# Minibinder variants against a methyltransferase domain-containing protein

Target sequence (methyltransferase domain-containing protein): MKIRESSMPEQDYWDSFFETGPILDKLGVTSACGDLVEFGCGYGTFTIPAAQLISGTVRALDLEPEMLQATNALASASGVDNIELLLRDFVTDGSGLPDQSADYAMLFNILHVEDPLALLREAYRNLSAGGQLGIIHWNHDEQTPRGPPLSMRPRPEQCRSWAEEAGFEMAGEILDLPPYHYGLLLVRVG

Starting minibinder: MRLSPEEQARRDAENRIEMVAEFKEFLDEEVTDPAERATVKEMIAFGEAPDAKAIRPFPIDGYIEVSMKGGVTVRFMGPEVRRLIARR

Here is the predicted structure of the unmutated complex.
């Protein structure tokens, strides 16, 4: 889920904003990743490509039943089977997954929530030591064709600050993900 | 004794049909909270989908999974799911 309640545009329009392969590559999603947790799978735009890249299973969470249905349909159409879908209000109830059960956490287009630090701490809890966190978010730029209101968009440095407060360390520089996004790759060090 | 894939699929389909009927009965008889109703309705929707393969309860862990023919699984958990498991 991109926002607590669904306000997603049509799937084709949403998917048009992303070069998913290059984005996942820059964010370190590779066959060296075991299991991955995705906070808010939406239409499965990143879910299916991530599942094709990793060696383990994508555990994809969303609050909206319609998003789980869409993700299942895309997985079926794509011949991808290493996905577990969870109907979950992860902002309110956490992921429902055990401590240190994942090697990668995806927080894509989700840090405009009311308490981004709480969500980052849940991702931290889910990751094993040395596990990685990927963040993408809309640029803080009025010229983007879509995205939350500018006042709700965190700047990259703010995402970095929240992630560091939650216990993560940056794995490199803030990434440019043209045309409309930026990304951060971080590591749970302890 | 081993079951052929066709025999196993038949057993899975029969069990799935039975479990969906149980979900519908539970929804009608015991669930009043709108969010809990939405969860059970979604369990029914996945269980009835043309690509549904099997439904399996996990009583110790407190969840129910619907497996799809393509290999994807869908996991449902929560107090309503635990009550449904206990009803069996």
């Amino acid at each position: 889920m991109k926002i607590r309640e669904s306000s997603m545009p049509e799937q084709d329009y949403w998917d048009s904003f992303f070069e998913t392969g290059p984005i996942l590559d820059k964010l370190g999603v590779t066959s060296a990743c075991g299991d991955l947790v995705e906070f808010g799978c939406g239409y499965g735009t990143f879910t299916i490509p991530a599942a094709q890249l990793i060696s383990g299973t994508v555990r994809a969470l969303d609050l909206e039943p319609e998003m789980l249905q869409a993700t299942n349909a895309l997985a079926s159409a794509s011949g991808v089977d290493n996905i577990e879908l969870l109907l979950r209000d992860f902002v309110t109830d956490g992921s429902g997954l055990p401590d240190q059960s994942a090697d990668y956490a995806m927080l894509f287009n989700i840090l405009h929530v009311e308490d981004p630090l709480a969500l980052l701490r849940e991702a931290y809890r889910n990751l094993s030591a040395g596990g990685q966190l990927g963040i993408i978010h809309w640029n803080h730029d009025e010229q983007t064709p879509r995205g939350p209101p500018l006042s709700m968009r965190p700047r990259p440095e703010q995402c970095r600050s929240w992630a560091e407060e939650a216990g993560f360390e940056m794995a490199g520089e803030i990434l440019d993900l043209p045309p409309y996004h930026y990304g951060l790759l971080l590591v749970r060090v302890g | 004794m081993r079951l052929s894939p066709e025999e196993q699929a038949r057993r899975d389909a029969e069990n799935r049909i039975e479990m969906v009927a149980e979900f519908k009965e539970f929804l009608d008889e015991e669930v009043t909270d709108p969010a809990e109703r939405a969860t059970v309705k979604e369990m029914i929707a996945f269980g009835e989908a043309p690509d549904a393969k099997a439904i399996r309860p996990f009583p110790i862990d407190g969840y129910i999974e619907v497996s799809m023919k393509g290999g994807v699984t869908v996991r449902f958990m929560g107090p309503e799911v635990r009550r449904l498991i206990a009803r069996r």

All structures and changes in binding described here were computed, not measured in the lab.

## Strand 3, helix 2 and the loop at position 70

The first trial, binder Val74 to Ser, gave a large predicted loss. Val74, in strand 3, had rested against target Leu85, and the serine variant could not be placed on the target with confidence. A small, polar side chain was probably a poor partner for that leucine.

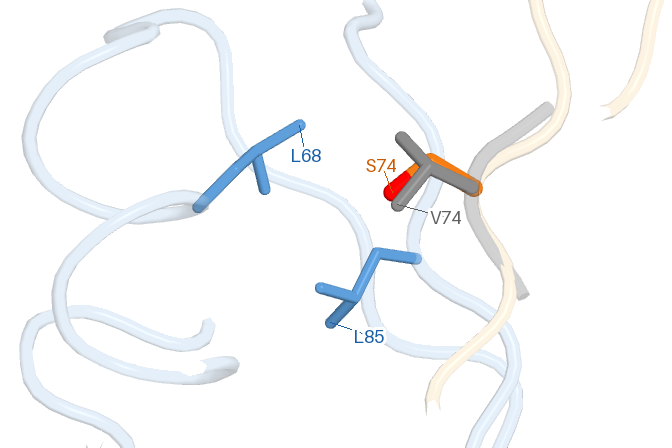
Val74 to Ser, overlaid on the earlier pose, with the old side chain in gray, the new one in orange, and target Leu68 and Leu85 in blue. Throughout, dashed lines are the polar contacts of just the one model drawn; some don't hold up in repeat predictions, and the text doesn't count them.

Mutating Glu42 to His, in binder helix 2, also caused a large predicted loss. The glutamate had lain against target Pro65 and Leu87 and hydrogen-bonded to Gln69. No reliable complex emerged with histidine, whose rigid ring may have fitted badly among them.

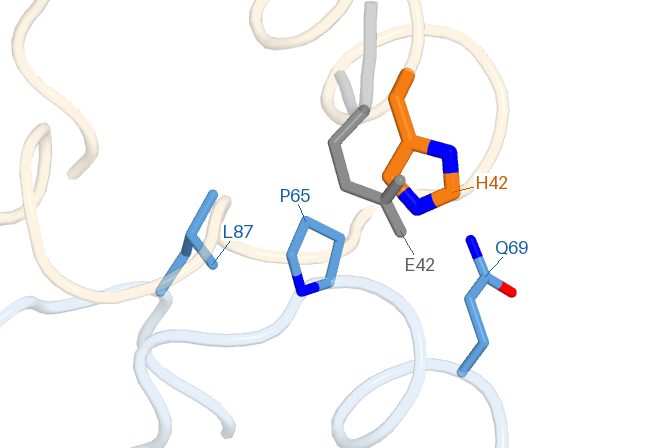
Glu42 to His, overlaid on the earlier pose, with target Pro65, Gln69 and Leu87.

Gly70 to Ser, in the binder loop before strand 3, brought a predicted gain. Glycine had grazed target Val80 and Asp81, and serine grazed only Asp81, which explained little. Farther along, binder Arg75 gained a backbone hydrogen bond to target Leu87, so the loop may have subtly adjusted the strand pairing. This variant became the working design.

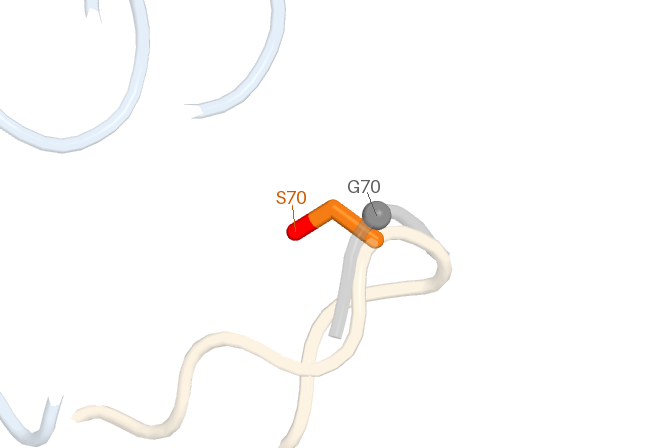
Gly70 to Ser, with no target residue near enough to be drawn.

Ala38 to Gln, in binder helix 2, left predicted binding essentially unchanged. Alanine had made no lasting contact, whereas glutamine reached target Pro65. That contact apparently added little here, and the working design kept Ala38.

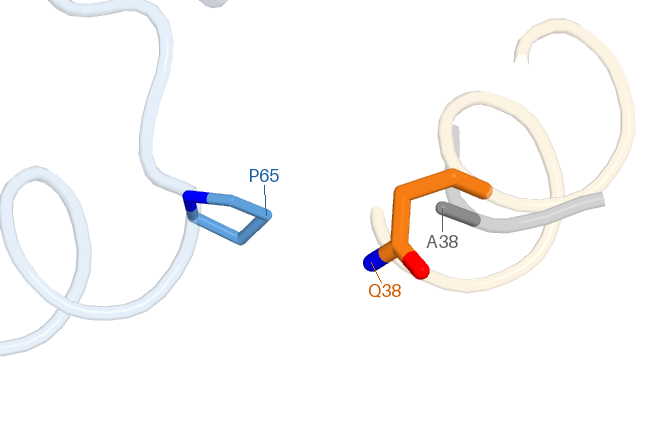
Ala38 to Gln, beside target Pro65.

Two helix 2 mutations together, Glu42 to Asp and Phe46 to Tyr, produced a large predicted loss. Binder Glu42 had contacted target Pro65, Gln69 and Leu87, while Phe46 had covered target Leu68, Gln69 and Asn72. The variant had no dependable binding position. Aspartate might have been too short to hydrogen-bond to Gln69, or the tyrosine hydroxyl hard to accommodate, but the trial did not separate the two.

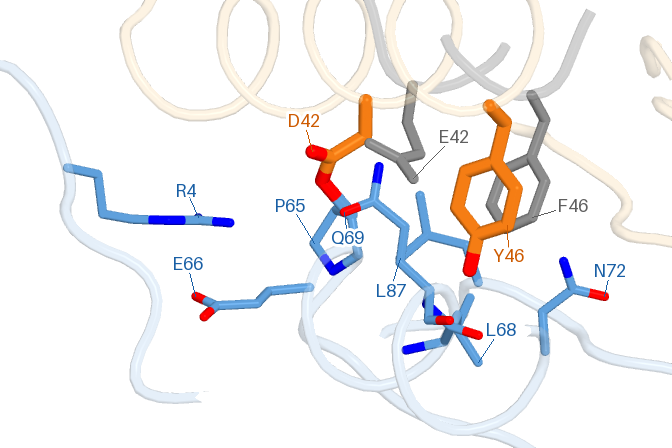
Glu42 to Asp and Phe46 to Tyr, with target residues including Pro65, Leu68, Gln69, Asn72 and Leu87.

## Helix 2 and the loops flanking strand 3

With Met77 to Trp, in the binder loop after strand 3, the predicted loss was large. Methionine had leaned on target Arg88. Tryptophan kept that contact and added target Leu86, but binder Thr39 lost its contact with target Leu87. The bulky ring may have shifted the binder at the expense of packing elsewhere.

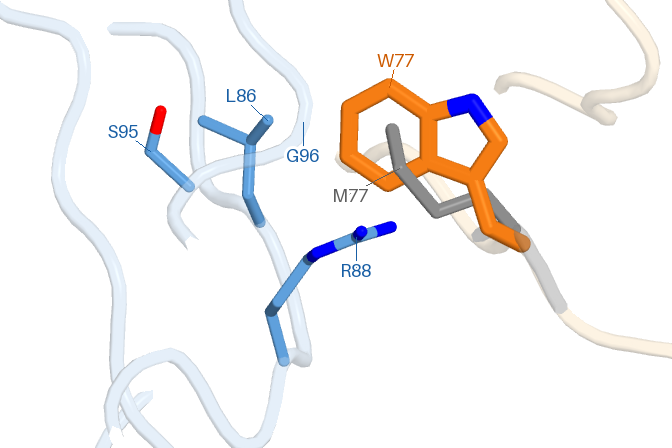
Met77 to Trp, with target Leu86, Arg88, Ser95 and Gly96.

Combining Ala38 to Gln with Glu42 to Leu in the binder yielded a predicted gain. Gln38 again met target Pro65. Leu42 kept the glutamate's packing against target Pro65, Gln69 and Leu87 but gave up its hydrogen bond, and binder Arg75 and Phe76 lost their contacts with target Leu87. Since Gln38 alone had been neutral, the leucine appeared to make the difference, by itself or in concert with Gln38, perhaps by removing a charge from a largely nonpolar patch. Both mutations entered the working design.

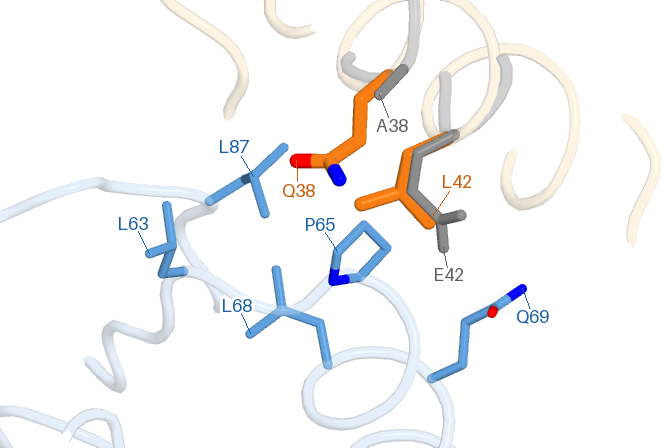
Ala38 to Gln and Glu42 to Leu, with target Leu63, Pro65, Leu68, Gln69 and Leu87.

Binder Ser70 to Tyr led to a large predicted loss. Serine had only brushed target Asp81, while tyrosine lay against target Ser76. The contacts gave no clear cause, though the better results with glycine and serine suggested that this loop position suited a small residue.

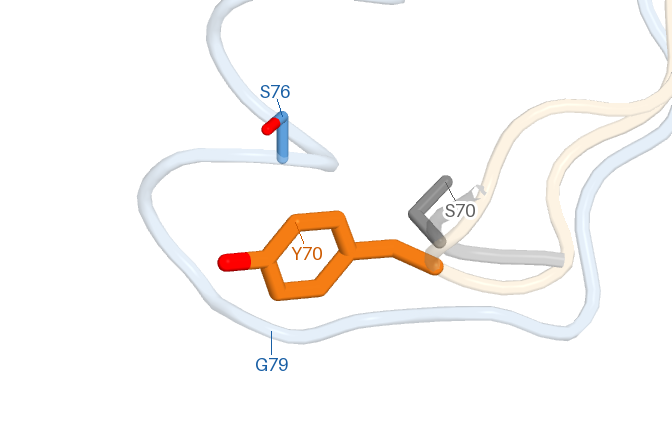
Ser70 to Tyr, with target Ser76 and Gly79.

## The target helix and its neighboring strand

The next trial paired Asp51 to Ser, in a binder loop, with Met68 to Gln, in strand 2, for a large predicted loss. Asp51 had hydrogen-bonded to target Asn72, and Met68 had lightly touched the same residue. With both replaced, the binder's placement became uncertain. Poorer contact around Asn72 was a plausible cause, but neither mutation could be blamed individually.

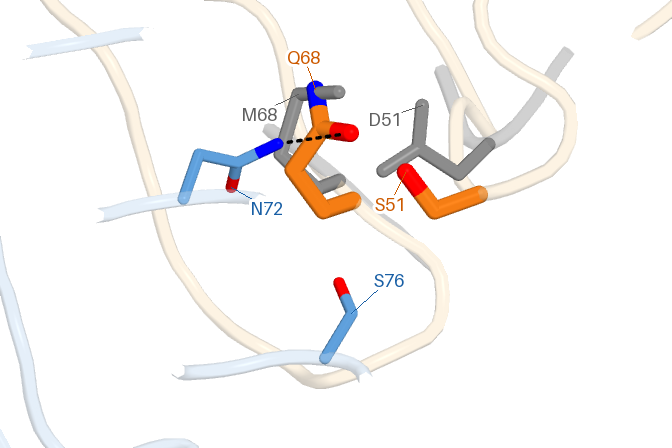
Asp51 to Ser and Met68 to Gln, with target Asn72 and Ser76.

Binder Leu42 to His together with Thr73 to Met resulted in a large predicted loss. Leu42 had sat against target Pro65, Gln69 and Leu87, and the backbone of Thr73 had paired with target Ile83 and Leu85. No convincing complex was modelled. Histidine at 42 had already been damaging alone, so the effect of Met73 remained unknown.

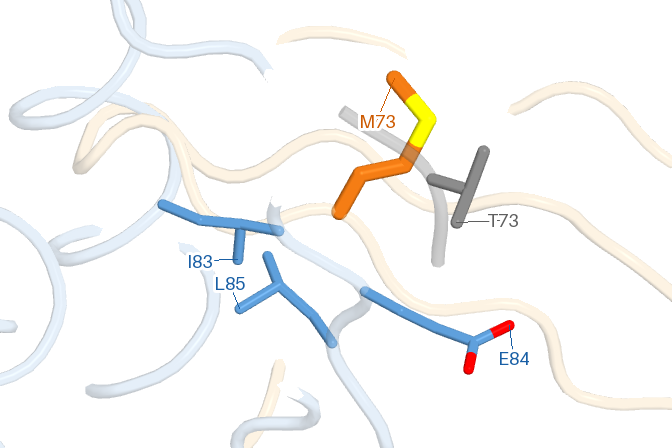
Thr73 to Met, overlaid on the earlier pose, with target Ile83, Glu84 and Leu85.

Changing binder Phe46 to Asn likewise gave a large predicted loss. The ring had spanned Leu68, Gln69 and Asn72 on the target helix, and without it the binder could not be positioned reliably. A short, polar amide probably could not replace that broad nonpolar surface.

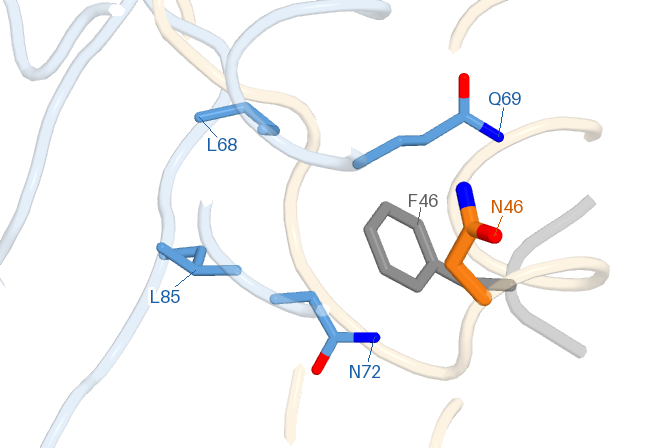
Phe46 to Asn, overlaid on the earlier pose, with target Leu68, Gln69, Asn72 and Leu85.

## Side chains along the paired strands

Arg75 to Leu, in binder strand 3, made no appreciable difference to predicted binding. Arginine had formed a salt bridge with target Glu84 and touched Leu86. Leucine simply rested against Glu84 and kept the backbone hydrogen bond to target Leu85. The salt bridge therefore seemed dispensable, although Arg75 stayed in the working design.

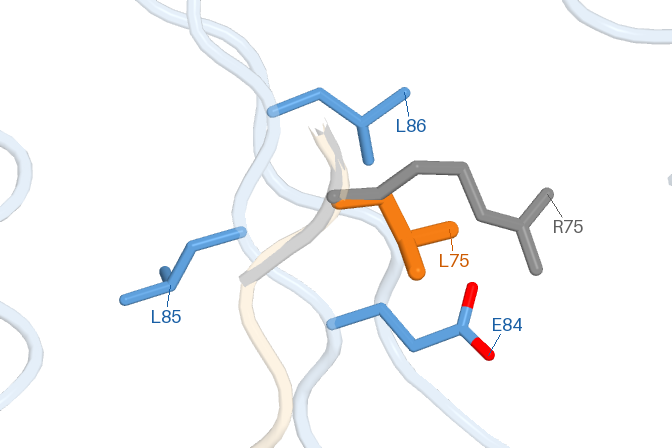
Arg75 to Leu, with target Glu84, Leu85 and Leu86.

Binder Val66 to Met with Met77 to Asp was also predicted to be neutral. Neither residue at position 66, in strand 2, held a steady contact with the target. Asp77 replaced packing against target Arg88 with a salt bridge, while binder Arg75 went from a salt bridge with target Glu84 to simple packing. These changes may have offset each other, and neither mutation was carried forward.

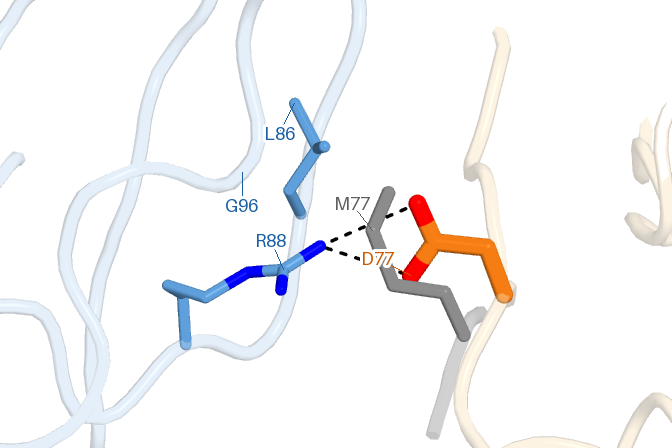
Met77 to Asp, with target Leu86, Arg88 and Gly96.

For Val72 to Ser, in binder strand 3, the result was a large predicted loss. Valine had nestled against target Ile83 and Leu85, and the serine variant had no well-defined binding position. As at position 74, the target's nonpolar side chains appeared to need a hydrophobic partner.

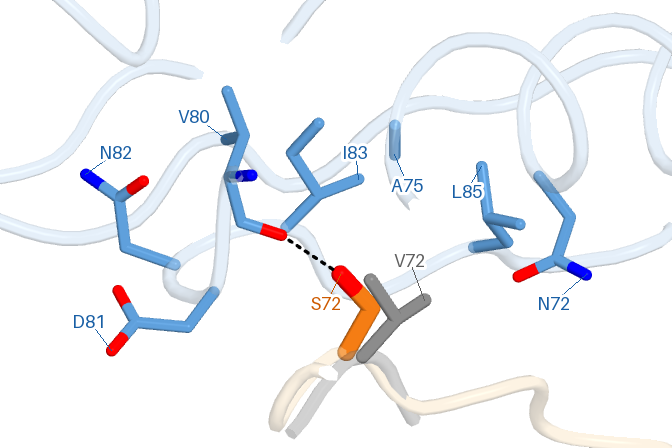
Val72 to Ser, with target residues including Ala75, Val80, Ile83 and Leu85.

## Helix 2 beside target Pro65

Binder Gln38 to Phe incurred a large predicted loss. Both side chains lay against target Pro65, so the contacts did not explain it. Alanine and glutamine had both been tolerated, and the aromatic ring may have been too bulky.

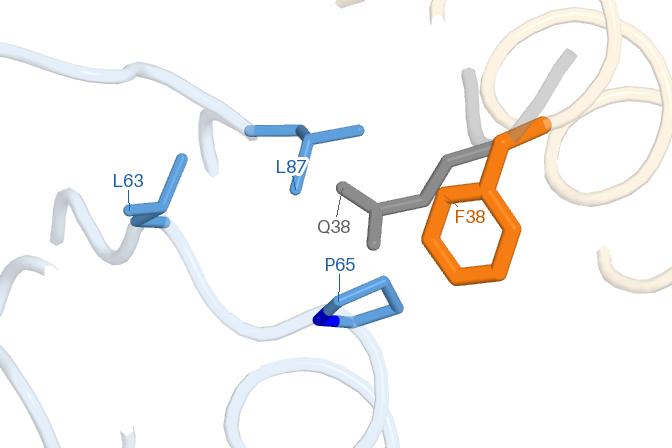
Gln38 to Phe, with target Leu63, Pro65 and Leu87.

Binder Leu42 to Ala produced a predicted gain. Leucine had touched target Pro65, Gln69 and Leu87, whereas alanine reached only Pro65. Elsewhere, binder Gln38 gained a hydrogen bond to the backbone of target Leu63, and target Leu87 regained its backbone bond with Arg75 and its packing with Phe76. Binder Glu65 also no longer sat near the like charge of target Glu84. Against this, binder Phe46 lost contact with target Asn72, and Arg75 lost its salt bridge. The smaller side chain may have let the helix and strand settle better as a whole. Ala42 joined the working design.

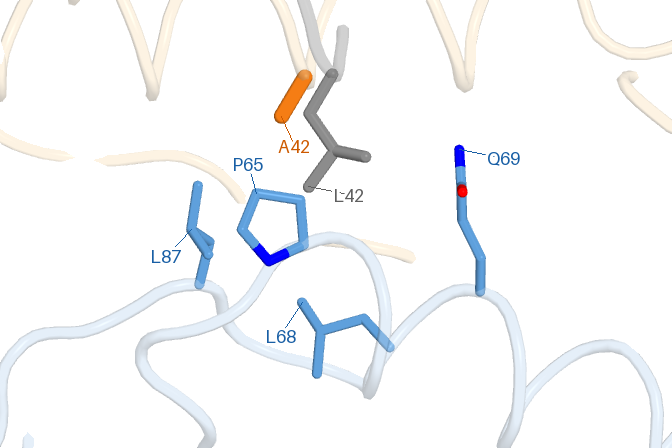
Leu42 to Ala, with target Pro65, Leu68, Gln69 and Leu87.

## The whole interface

The best design carried Ala38 to Gln, Glu42 to Ala and Gly70 to Ser, which together gave a large predicted gain over the start and a confidently modelled interface.

Final sequence: MRLSPEEQARRDAENRIEMVAEFKEFLDEEVTDPAERQTVKAMIAFGEAPDAKAIRPFPIDGYIEVSMKSGVTVRFMGPEVRRLIARR

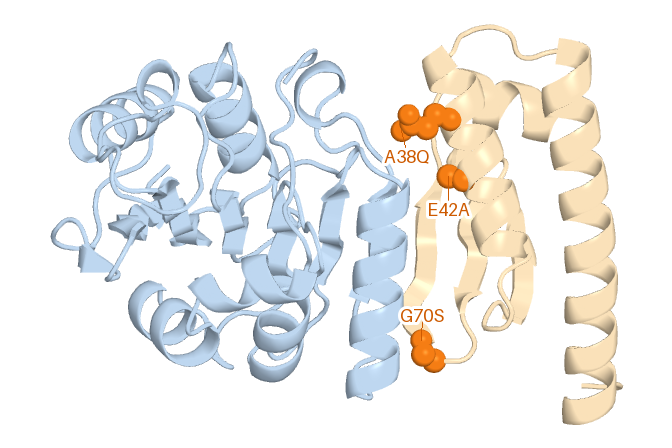
The final complex, with the target in pale blue, the binder in pale orange and the side chains that differ from the start as orange spheres.

The predictions favored a binder strand that paired, through the backbone of Thr73 and Arg75, with target Ile83, Leu85 and Leu87, and covered their side chains with hydrophobic Val72, Val74 and Phe76. On helix 2, they favored nonpolar Phe46 against target Leu68 and Gln69, with small, uncharged Ala42 and hydrogen-bonding Gln38 beside target Pro65. Binder Thr39 met target Leu87, and Asp51 and Met68 met target Asn72, though none of the three was tested alone. Serine was preferred at binder position 70, while salt bridges from positions 75 and 77 offered no clear advantage. The changes to avoid, by these predictions, were serine at binder positions 72 and 74, asparagine at 46, histidine at 42, and the large aromatic side chains tried at 38, 70 and 77, even where they added a contact.